Biochemist: The target is a bacterial Bpu10I family restriction endonuclease, with this sequence: MSQASQIWSFSSKIGSRKCLKPKHLFYKSFHTAIDDSFELGPRNTFSGLSFLSSIGNIGSGGEPTIRTKNQDFILGKKQYLKSSFDPKFQDYKLIESHLGYVCAECKTNLDKTMFQEAVATSRDLKIAVPGSLYFLICEFLDMTPVSIISTQIDDVLIVRKTKRMSSNLRQEYRTPRERQLHRQQYVDFLDASKYYSDVFQRMIDKIQALIDDTSPSIENVLDQGHF

The starting minibinder is: GISLDMDFEFIEDEDGFELYRIVIYVTVDGEESEFEAIFPADSMNLFIGLMLYIFIEANDIPDPDEIINEAIKYKLLN

The predicted pose of the binder on its target:
């Protein structure tokens, strides 16, 4: 008998238990230890650097400014940059950001507009961190699928393997009260549009491949004839 | 046995973005632990599914599809 039949409940608790860090549970999904300095979660991540001073108004280190993108999910590392016209760095400007080595947008429905925004965002992020991964993770499909080979998106994940509900059905399930009024119909919908863990595993596998990607040895290259 | 319980809290960050913190309380064969995740409000079910999958795989619990979908169904029906 499956353990999934155990009773679920929601409760409110205040300060009663020690919390485990979600990043440490996430890191257990991988065969290789991830450095503890990496961070997991929603973050603004680095996408570009500009210098805004001018010859007539010289600022410390050129007045560096970073551009960021808000990502629903990153695996990344905080970086510190110093910029200076002084080779001894006695006068400088310090700026901070996160470098996102894995970035994802997570949405309920994937439509064409959201897909095009992800195409643009993935390009910007990968110009800044070429070795990174970008995922678009959605519950429902609301567009005609297209090839992503010419984009910087590494995978588009539709975790329910289902098209977006019609507008009439969405209205019938909009609130908890309406879902109670249509309870059996809603249960039937959830059973027909379940989450598929193999779709989540696609992301985990690509991240594992990135972690495992190390500098090739000369010996291996000469043995295999590629790198 | 496995016993799971969830609690959640609405959070507005410094920039006014709407987030949820979910705390999952886990008992496996009498050993208690908890963990939390913070995620954007408009993708709550997706993040619960992802976090449950990560937890299930990290603890070698069988039947991830069944567990995830029973949890999500229970949450949405209540």
């Amino acid at each position: 008998m499956s353990q999934a039949s155990q009773i679920w409940s929601f409760s409110s608790k205040i300060g009663s238990r020690k919390c485990l860090k979600p990043k440490h549970l996430f890191y257990k999904s991988f065969h290789t230890a991830i450095d503890d300095s990496f961070e997991l979660g929603p973050r603004n991540t680095f996408s570009g650097l500009s210098f805004l001073s001018s010859i007539g108004n010289i600022g410390s280190g050129g007045e560096p400014t970073i551009r960021t993108k808000n990502q629903d999910f990153i695996l990344g590392k905080k970086q510190y940059l110093k910029s200076s016209f002084d080779p001894k760095f006695q006068d400088y400007k310090l700026i901070e950001s996160h470098l996102g080595y894995v970035c994802a947008e997570c949405k309920t429905n994937l439509d064409k507009t959201m897909f095009q925004e992800a195409v643009a965002t993935s390009r910007d992020l990968k110009i800044a961190v070429p070795g990174s991964l970008y995922f678009l993770i959605c519950e429902f499909l609301d567009m005609t699928p297209v090839s992503i080979i010419s984009t910087q998106i590494d995978d588009v994940l539709i975790v329910r393997k289902t098209k977006r509900m019609s507008s009439n059905l969405r209205q019938e399930y909009r609130t908890p009260r309406e879902r109670q009024l249509h309870r059996q119909q809603y249960v039937d919908f959830l059973d027909a549009s379940k989450y598929y863990s193999d779709v989540f595993q696609r992301m985990i596998d690509k991240i594992q491949a990135l972690i495992d990607d190390t500098s090739p040895s000369i010996e291996n290259v000469l043995d295999q004839g590629h790198f | 046995g496995i016993s799971l319980d969830m609690d959640f809290e609405f959070i507005e960050d410094e920039d006014g973005f709407e987030l949820y913190r979910i705390v999952i309380y886990v008992t496996v064969d009498g050993e208690e632990s908890e963990f939390e995740a913070i995620f954007p409000a408009d993708s709550m079910n997706l993040f619960i599914g992802l976090m449950l999958y990560i937890f299930i795989e990290a603890n070698d619990i069988p039947d991830p599809d069944e567990i995830i979908n029973e949890a999500i169904k229970y949450k949405l029906l209540n």

All structures and binding effects here come from computation rather than measurement.

What do the binder mutations S33A, D42K and F47M do?

Structural biologist: This mutant outperforms the start in silico and becomes the baseline. K42 forms a salt bridge with target D72, though it sits near the like charge of K107. A33 settles against target L20, and M47 keeps F73 while giving up D72 and C106. Replacing an acid with a base near D72 plausibly helps, but no mutation is isolated.

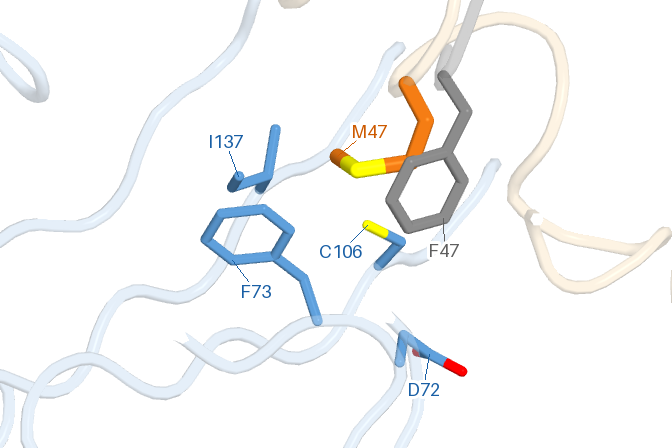
F47M beside target D72, F73, C106 and I137, with the old side chain gray, the new one orange and target residues blue. Each close-up shows one of several predicted models, with close polar atoms joined by dashes; the discussion ignores those that don't recur across predictions.

Biochemist: What about L4V, F39V and E66H?

Structural biologist: They outperform the baseline in silico, so all three carry forward. In strand 1, V4 loses leucine's contacts with target I7, while V39 only grazes P42 and H66 makes no lasting contact. The binder repositions, bringing its L46, M47 and L50 to target Y195, C106 and F73, respectively. The benefit may come from that seating.

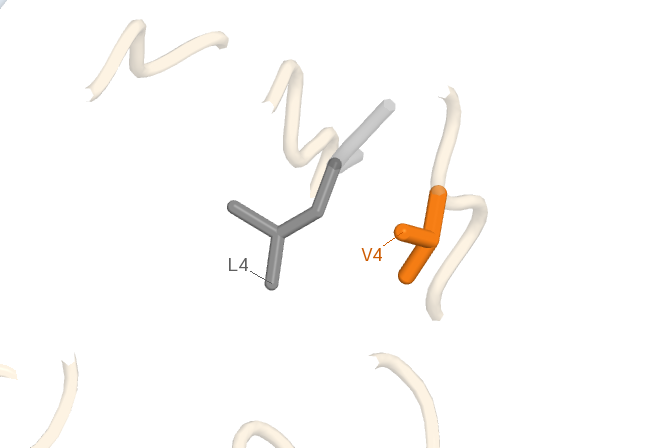
L4V, with the old binder overlaid on the new pose and no target residue near enough to draw.

Biochemist: And A37L, G49K and Y53H?

Structural biologist: That mutant underperforms badly in silico and is dropped. No reliable binding arrangement emerges, so there are no new contacts to interpret. In the baseline, Y53 on helix 1 lies against target S197, F200, Q201 and I204, and G49 skims Y195 and F200. Lysine might crowd that aromatic surface, but any of the mutations could be responsible.

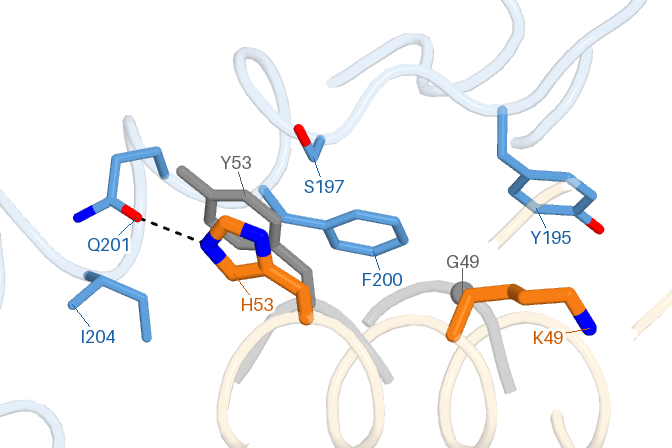
Y53H and G49K with target Y195, S197, F200, Q201 and I204.

Biochemist: How do F17L and A58L fare?

Structural biologist: They match the baseline in silico and are not kept. As the binder moves, loop residue L17 trades target P42, R43 and N70 for N44, and the larger L58 reaches target L25 and S29. The contacts relocate without a net benefit.

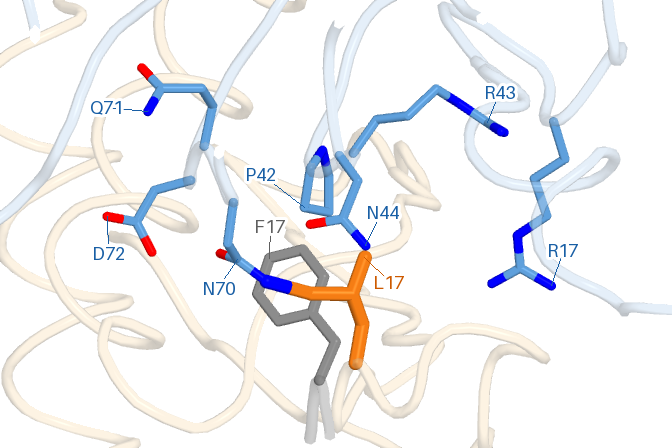
F17L near target P42, R43, N44 and N70.

Biochemist: What happens with I38W, Y53S and L77Y?

Structural biologist: Performance in silico is essentially unchanged, and the baseline stays. S53 retains only target F200, losing tyrosine's hydrogen bond to Q201. Y77, at the end of helix 2, leaves target Q180, R183, Y186 and V187, and W38 merely brushes P42. Neither Y53 nor L77 appears indispensable, although new contacts in the altered pose may compensate.

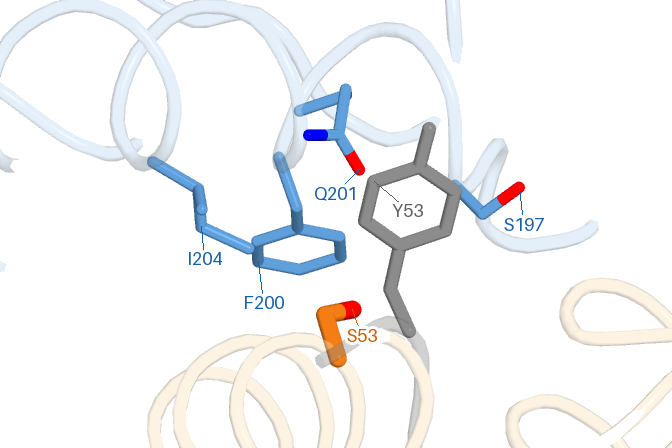
Y53S facing target S197, F200, Q201 and I204.

Biochemist: What do E34P and N59S give?

Structural biologist: A tie in silico, so neither is adopted. Both original residues make only faint contact. Afterward, P34 rests against target C19 and S59 brushes I7. Proline lacks the backbone NH used in strand pairing, but the binder rearranges and its E36 pairs with target L20.

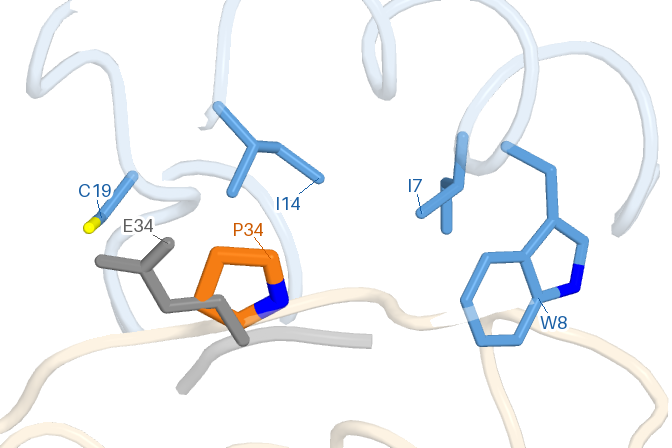
E34P near target I7, W8, I14 and C19.

Biochemist: And E14Q, I54W and D65N?

Structural biologist: Again the mutant runs level in silico and is set aside. Where I54 meets target L25 and I204, tryptophan spreads across W8, F26, F30, F73, I204 and I207. N65 keeps the hydrogen bonds to target S197 but, being neutral, loses the K194 salt bridge. Residue 14 stays off the interface. The extra hydrophobic contact and the lost charge pair may cancel.

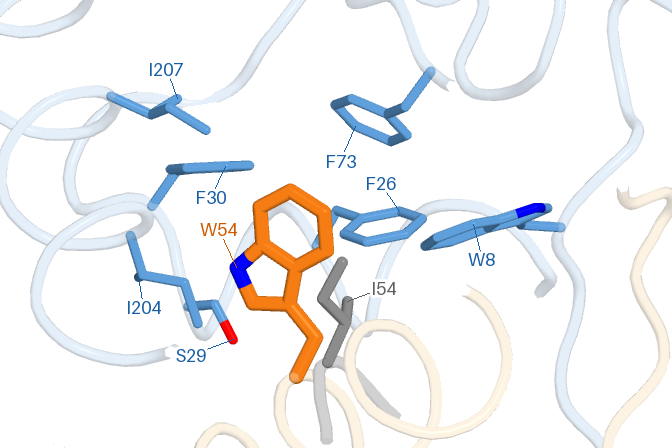
I54W among target W8, F26, S29, F30, F73, I204 and I207.

Biochemist: How about F17Q, G30S and L46Y?

Structural biologist: This one underperforms by a wide margin in silico and is discarded. L46 fills a site made of target C106, I137, C138, E139, V159 and Y195. Tyrosine keeps C106 and I137 and reaches F200, but loses the others, including a backbone hydrogen bond to Y195. Its ring may be too bulky, since the binder is displaced. However, Q17 also loses most of phenylalanine's contacts, so the blame is uncertain. S30 has no stable target contact.

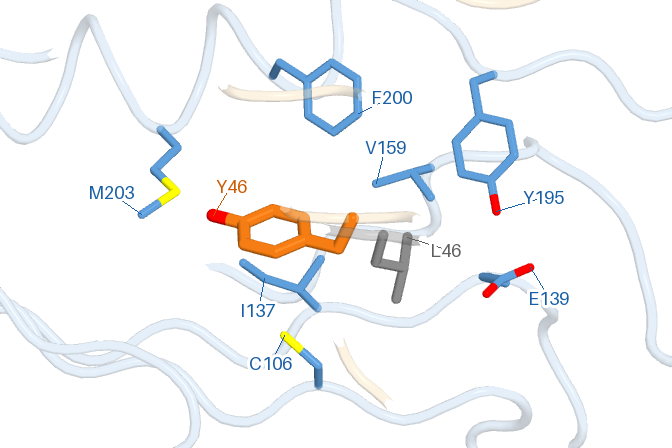
L46Y with target C106, I137, E139, V159, Y195 and F200.

Biochemist: What comes of F35L, Y53N and L77D?

Structural biologist: There is no real difference in silico, so the baseline stands. L35 picks up target F10. N53 keeps F200 and hydrogen-bonds to target S197 instead of Q201. D77 exchanges leucine's nonpolar contacts for a salt bridge with target R183, which suggests this edge accepts either chemistry.

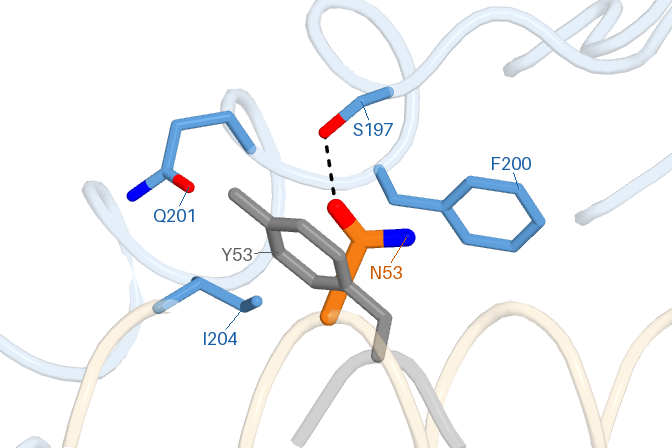
Y53N beside target S197, F200, Q201 and I204.

Biochemist: And G49A, F55E and L77I?

Structural biologist: They perform on a par with the baseline in silico and are left out. A49 fits against target Y195 and F200, so there seems to be room for a methyl group. E55 gives up target W8, while I77 holds R183 and V187 but not Y186. With the binder slightly reseated, these gains and losses may balance.

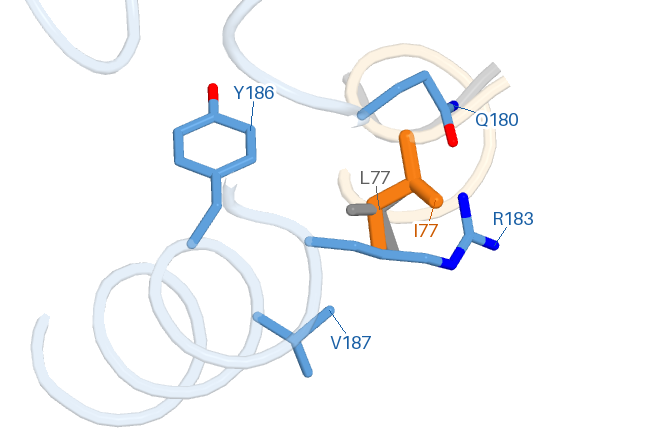
L77I with target Q180, R183, Y186 and V187.

Biochemist: What about E34N and L46I?

Structural biologist: The pair is neutral in silico and is not retained. I46 preserves target C106, I137, C138 and E139 and the backbone hydrogen bond to Y195, though it misses V159. N34 remains marginal, near target W8 and F10. An aliphatic side chain of leucine's size apparently suits position 46.

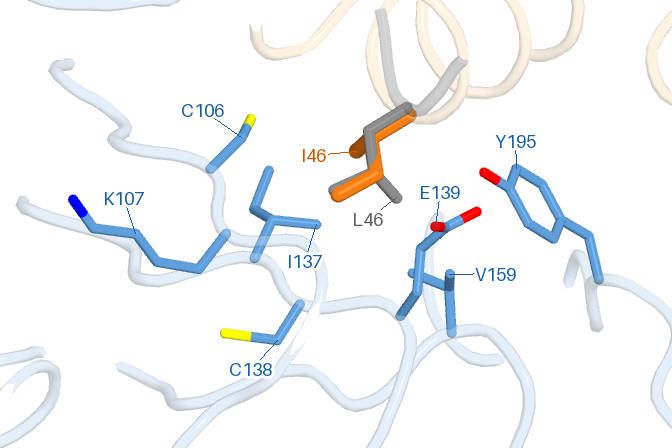
L46I amid target C106, I137, C138, E139, V159 and Y195.

Biochemist: How do F17M and A37G turn out?

Structural biologist: The mutant outperforms the baseline in silico and replaces it. Flexible M17 keeps target R43 and N70 but releases P42, and G37 in strand 3 comes lightly against W8. Binder E32 gains backbone pairing with target K13, and binder I61 meets F10. Removing a methyl may let strand 3 lie closer to the target's strand, though the methionine could also contribute.

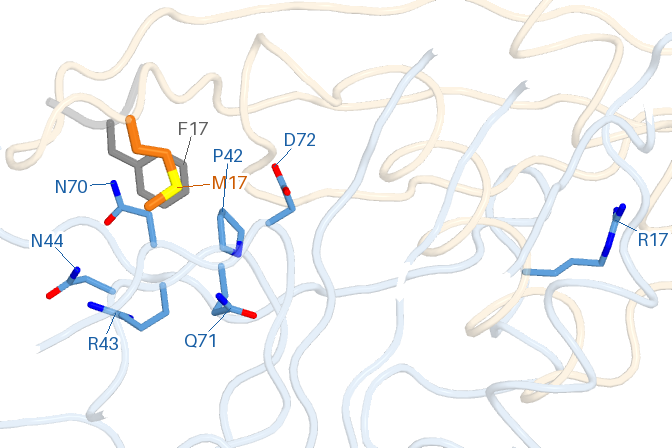
F17M near target P42, R43, N44 and N70.

Biochemist: What do E32S, D65H and K73L do?

Structural biologist: In silico they underperform severely, and none is kept. S32 loses the pairing with target K13, and binder E34 unpairs from S11 as the pose changes. H65 still touches target K194 but forfeits that salt bridge and the hydrogen bonds to S197. L73 loses the salt bridge to target D191 and lies against R183, Y186 and V187. Removing these polar anchors together probably explains the drop.

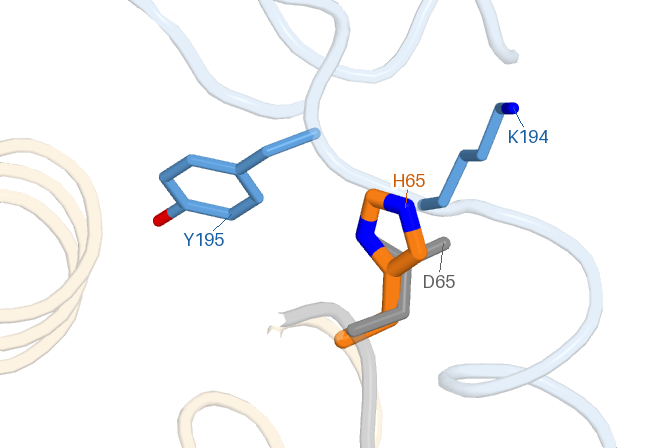
D65H by target K194 and Y195, with the old binder overlaid on the new pose.

Biochemist: And V39F, I54D and F55Y?

Structural biologist: This mutant underperforms in silico, so the baseline holds. D54 abandons target F30 and I204 for a hydrogen bond to S29, and Y55 moves from W8, S9 and F10 to L25. The restored F39 only skims target P42, and strand 3 loses its pairing with S11 and K13. A charge at 54 seems poorly suited to a hydrophobic patch that accepts isoleucine and tryptophan, but its effect is not isolated.

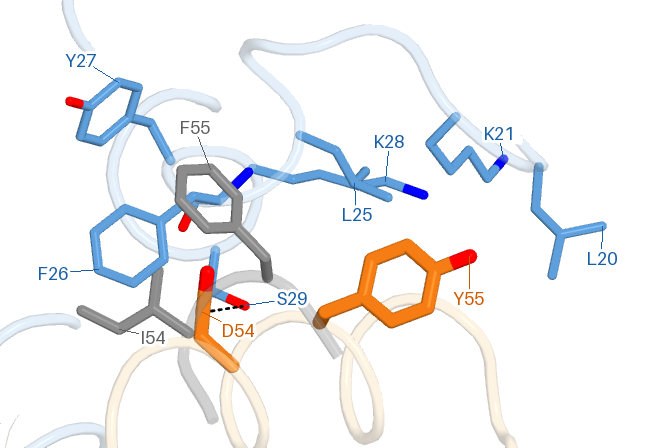
I54D and F55Y near target L25, F26, K28 and S29.

Biochemist: What happens with F35L, A58Y and K73I?

Structural biologist: They draw even in silico and are passed over. L35 keeps target F10, and Y58 extends to L20, H24 and Y27. I73 rests on target V187 and L190 without the D191 salt bridge, while binder N69 gains a hydrogen bond to D191. That bridge therefore looks replaceable, and its loss alone is unlikely to explain the result for the K73L mutant.

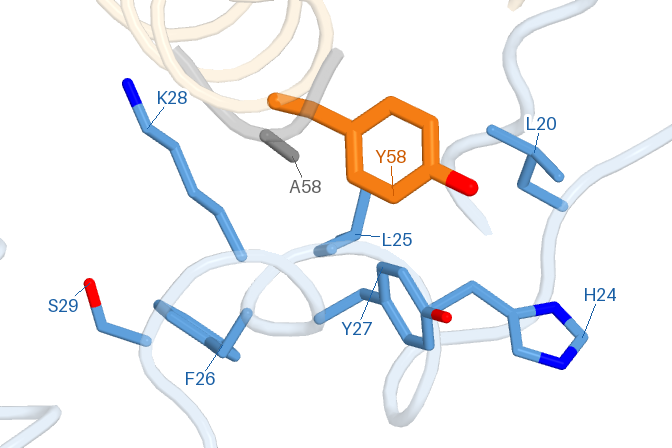
A58Y beside target L20, H24 and Y27.

Biochemist: How about E9R, L46N and E57K?

Structural biologist: Here the mutant underperforms in silico and is rejected. N46 retains target C106 and I137 and hydrogen-bonds to Y195, but loses C138, E139 and V159. R9 stays clear of the target, K57 only brushes Q201, and binder D65 loses its salt bridge with K194. A polar amide in the largely nonpolar site around 46 is the likely cost, although both charge reversals may matter.

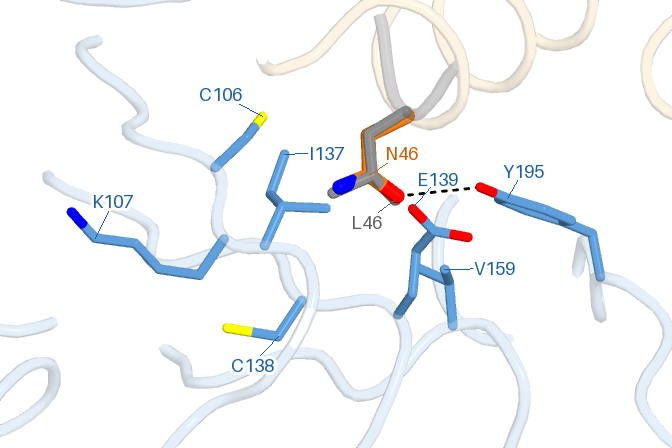
L46N with target C106, I137, C138, E139, V159 and Y195.

Biochemist: And F35A with I61F?

Structural biologist: Little changes in silico, and the baseline remains. Even alanine at 35 reaches target F10, so a large side chain seems unnecessary there. Loop residue F61 loses isoleucine's contact with F10, which binder I54 now touches.

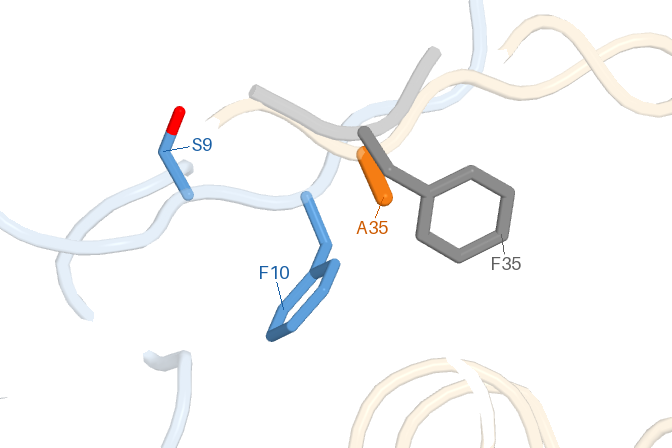
F35A next to target S9 and F10.

Biochemist: What do E12A, P40A and F55L give?

Structural biologist: The result is comparable in silico, and they are not carried forward. L55 covers target W8, S9 and F10 as phenylalanine does, suggesting that an aromatic ring is optional. A40 keeps target P42 but loses D72, and residue 12 stays away from the interface.

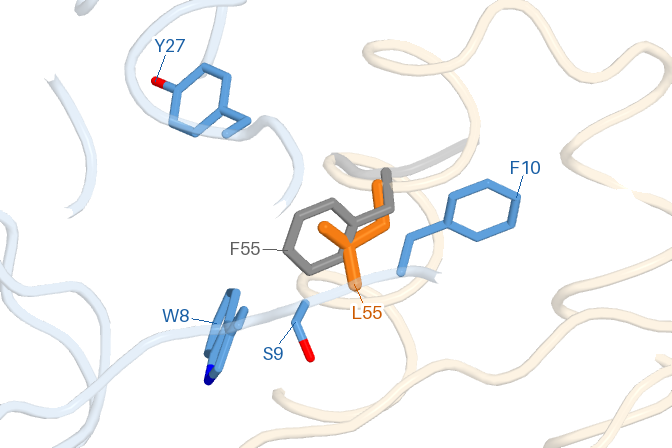
F55L with target W8, S9, F10 and Y27.

Biochemist: Which design is best overall?

Structural biologist: The one combining L4V, F17M, S33A, A37G, F39V, D42K, F47M and E66H. It far outperforms the start in silico, and its interface is confidently predicted. Its sequence is: GISVDMDFEFIEDEDGMELYRIVIYVTVDGEEAEFEGIVPAKSMNLMIGLMLYIFIEANDIPDPDHIINEAIKYKLLN

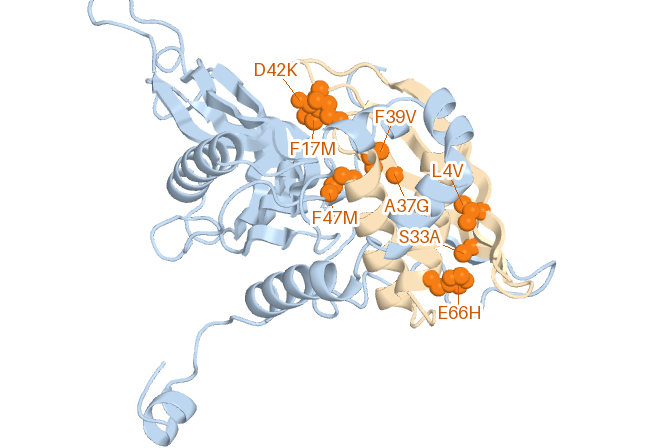
The final complex, with the target pale blue, the binder pale orange and side chains differing from the start as orange spheres.

Biochemist: What does this target want from a binder?

Structural biologist: With the caveat that every mutant combines mutations, the predictions favor a hydrophobic helix 1 supported by strand pairing and polar anchors. Binder position 46 suits leucine or isoleucine against target C106, I137 and C138. L50 meets target F73, F200 and M203, and position 54 suits a hydrophobic residue near F30 and I204. Small residues fit at 37 and 49, and methionine serves at 17 and 47.

The predictions also favor binder E32, E34 and E36 pairing through their backbones with target K13, S11 and S9. On helix 2, position 65 suits aspartate or asparagine, which can hydrogen-bond to target S197. Positions 35, 53, 55, 73 and 77 tolerate some substitution.

They argue against tyrosine or asparagine at 46, an acid at 54, histidine at 65, and bulk at 37 or 49, as well as combinations that peel strand 3 away from the target.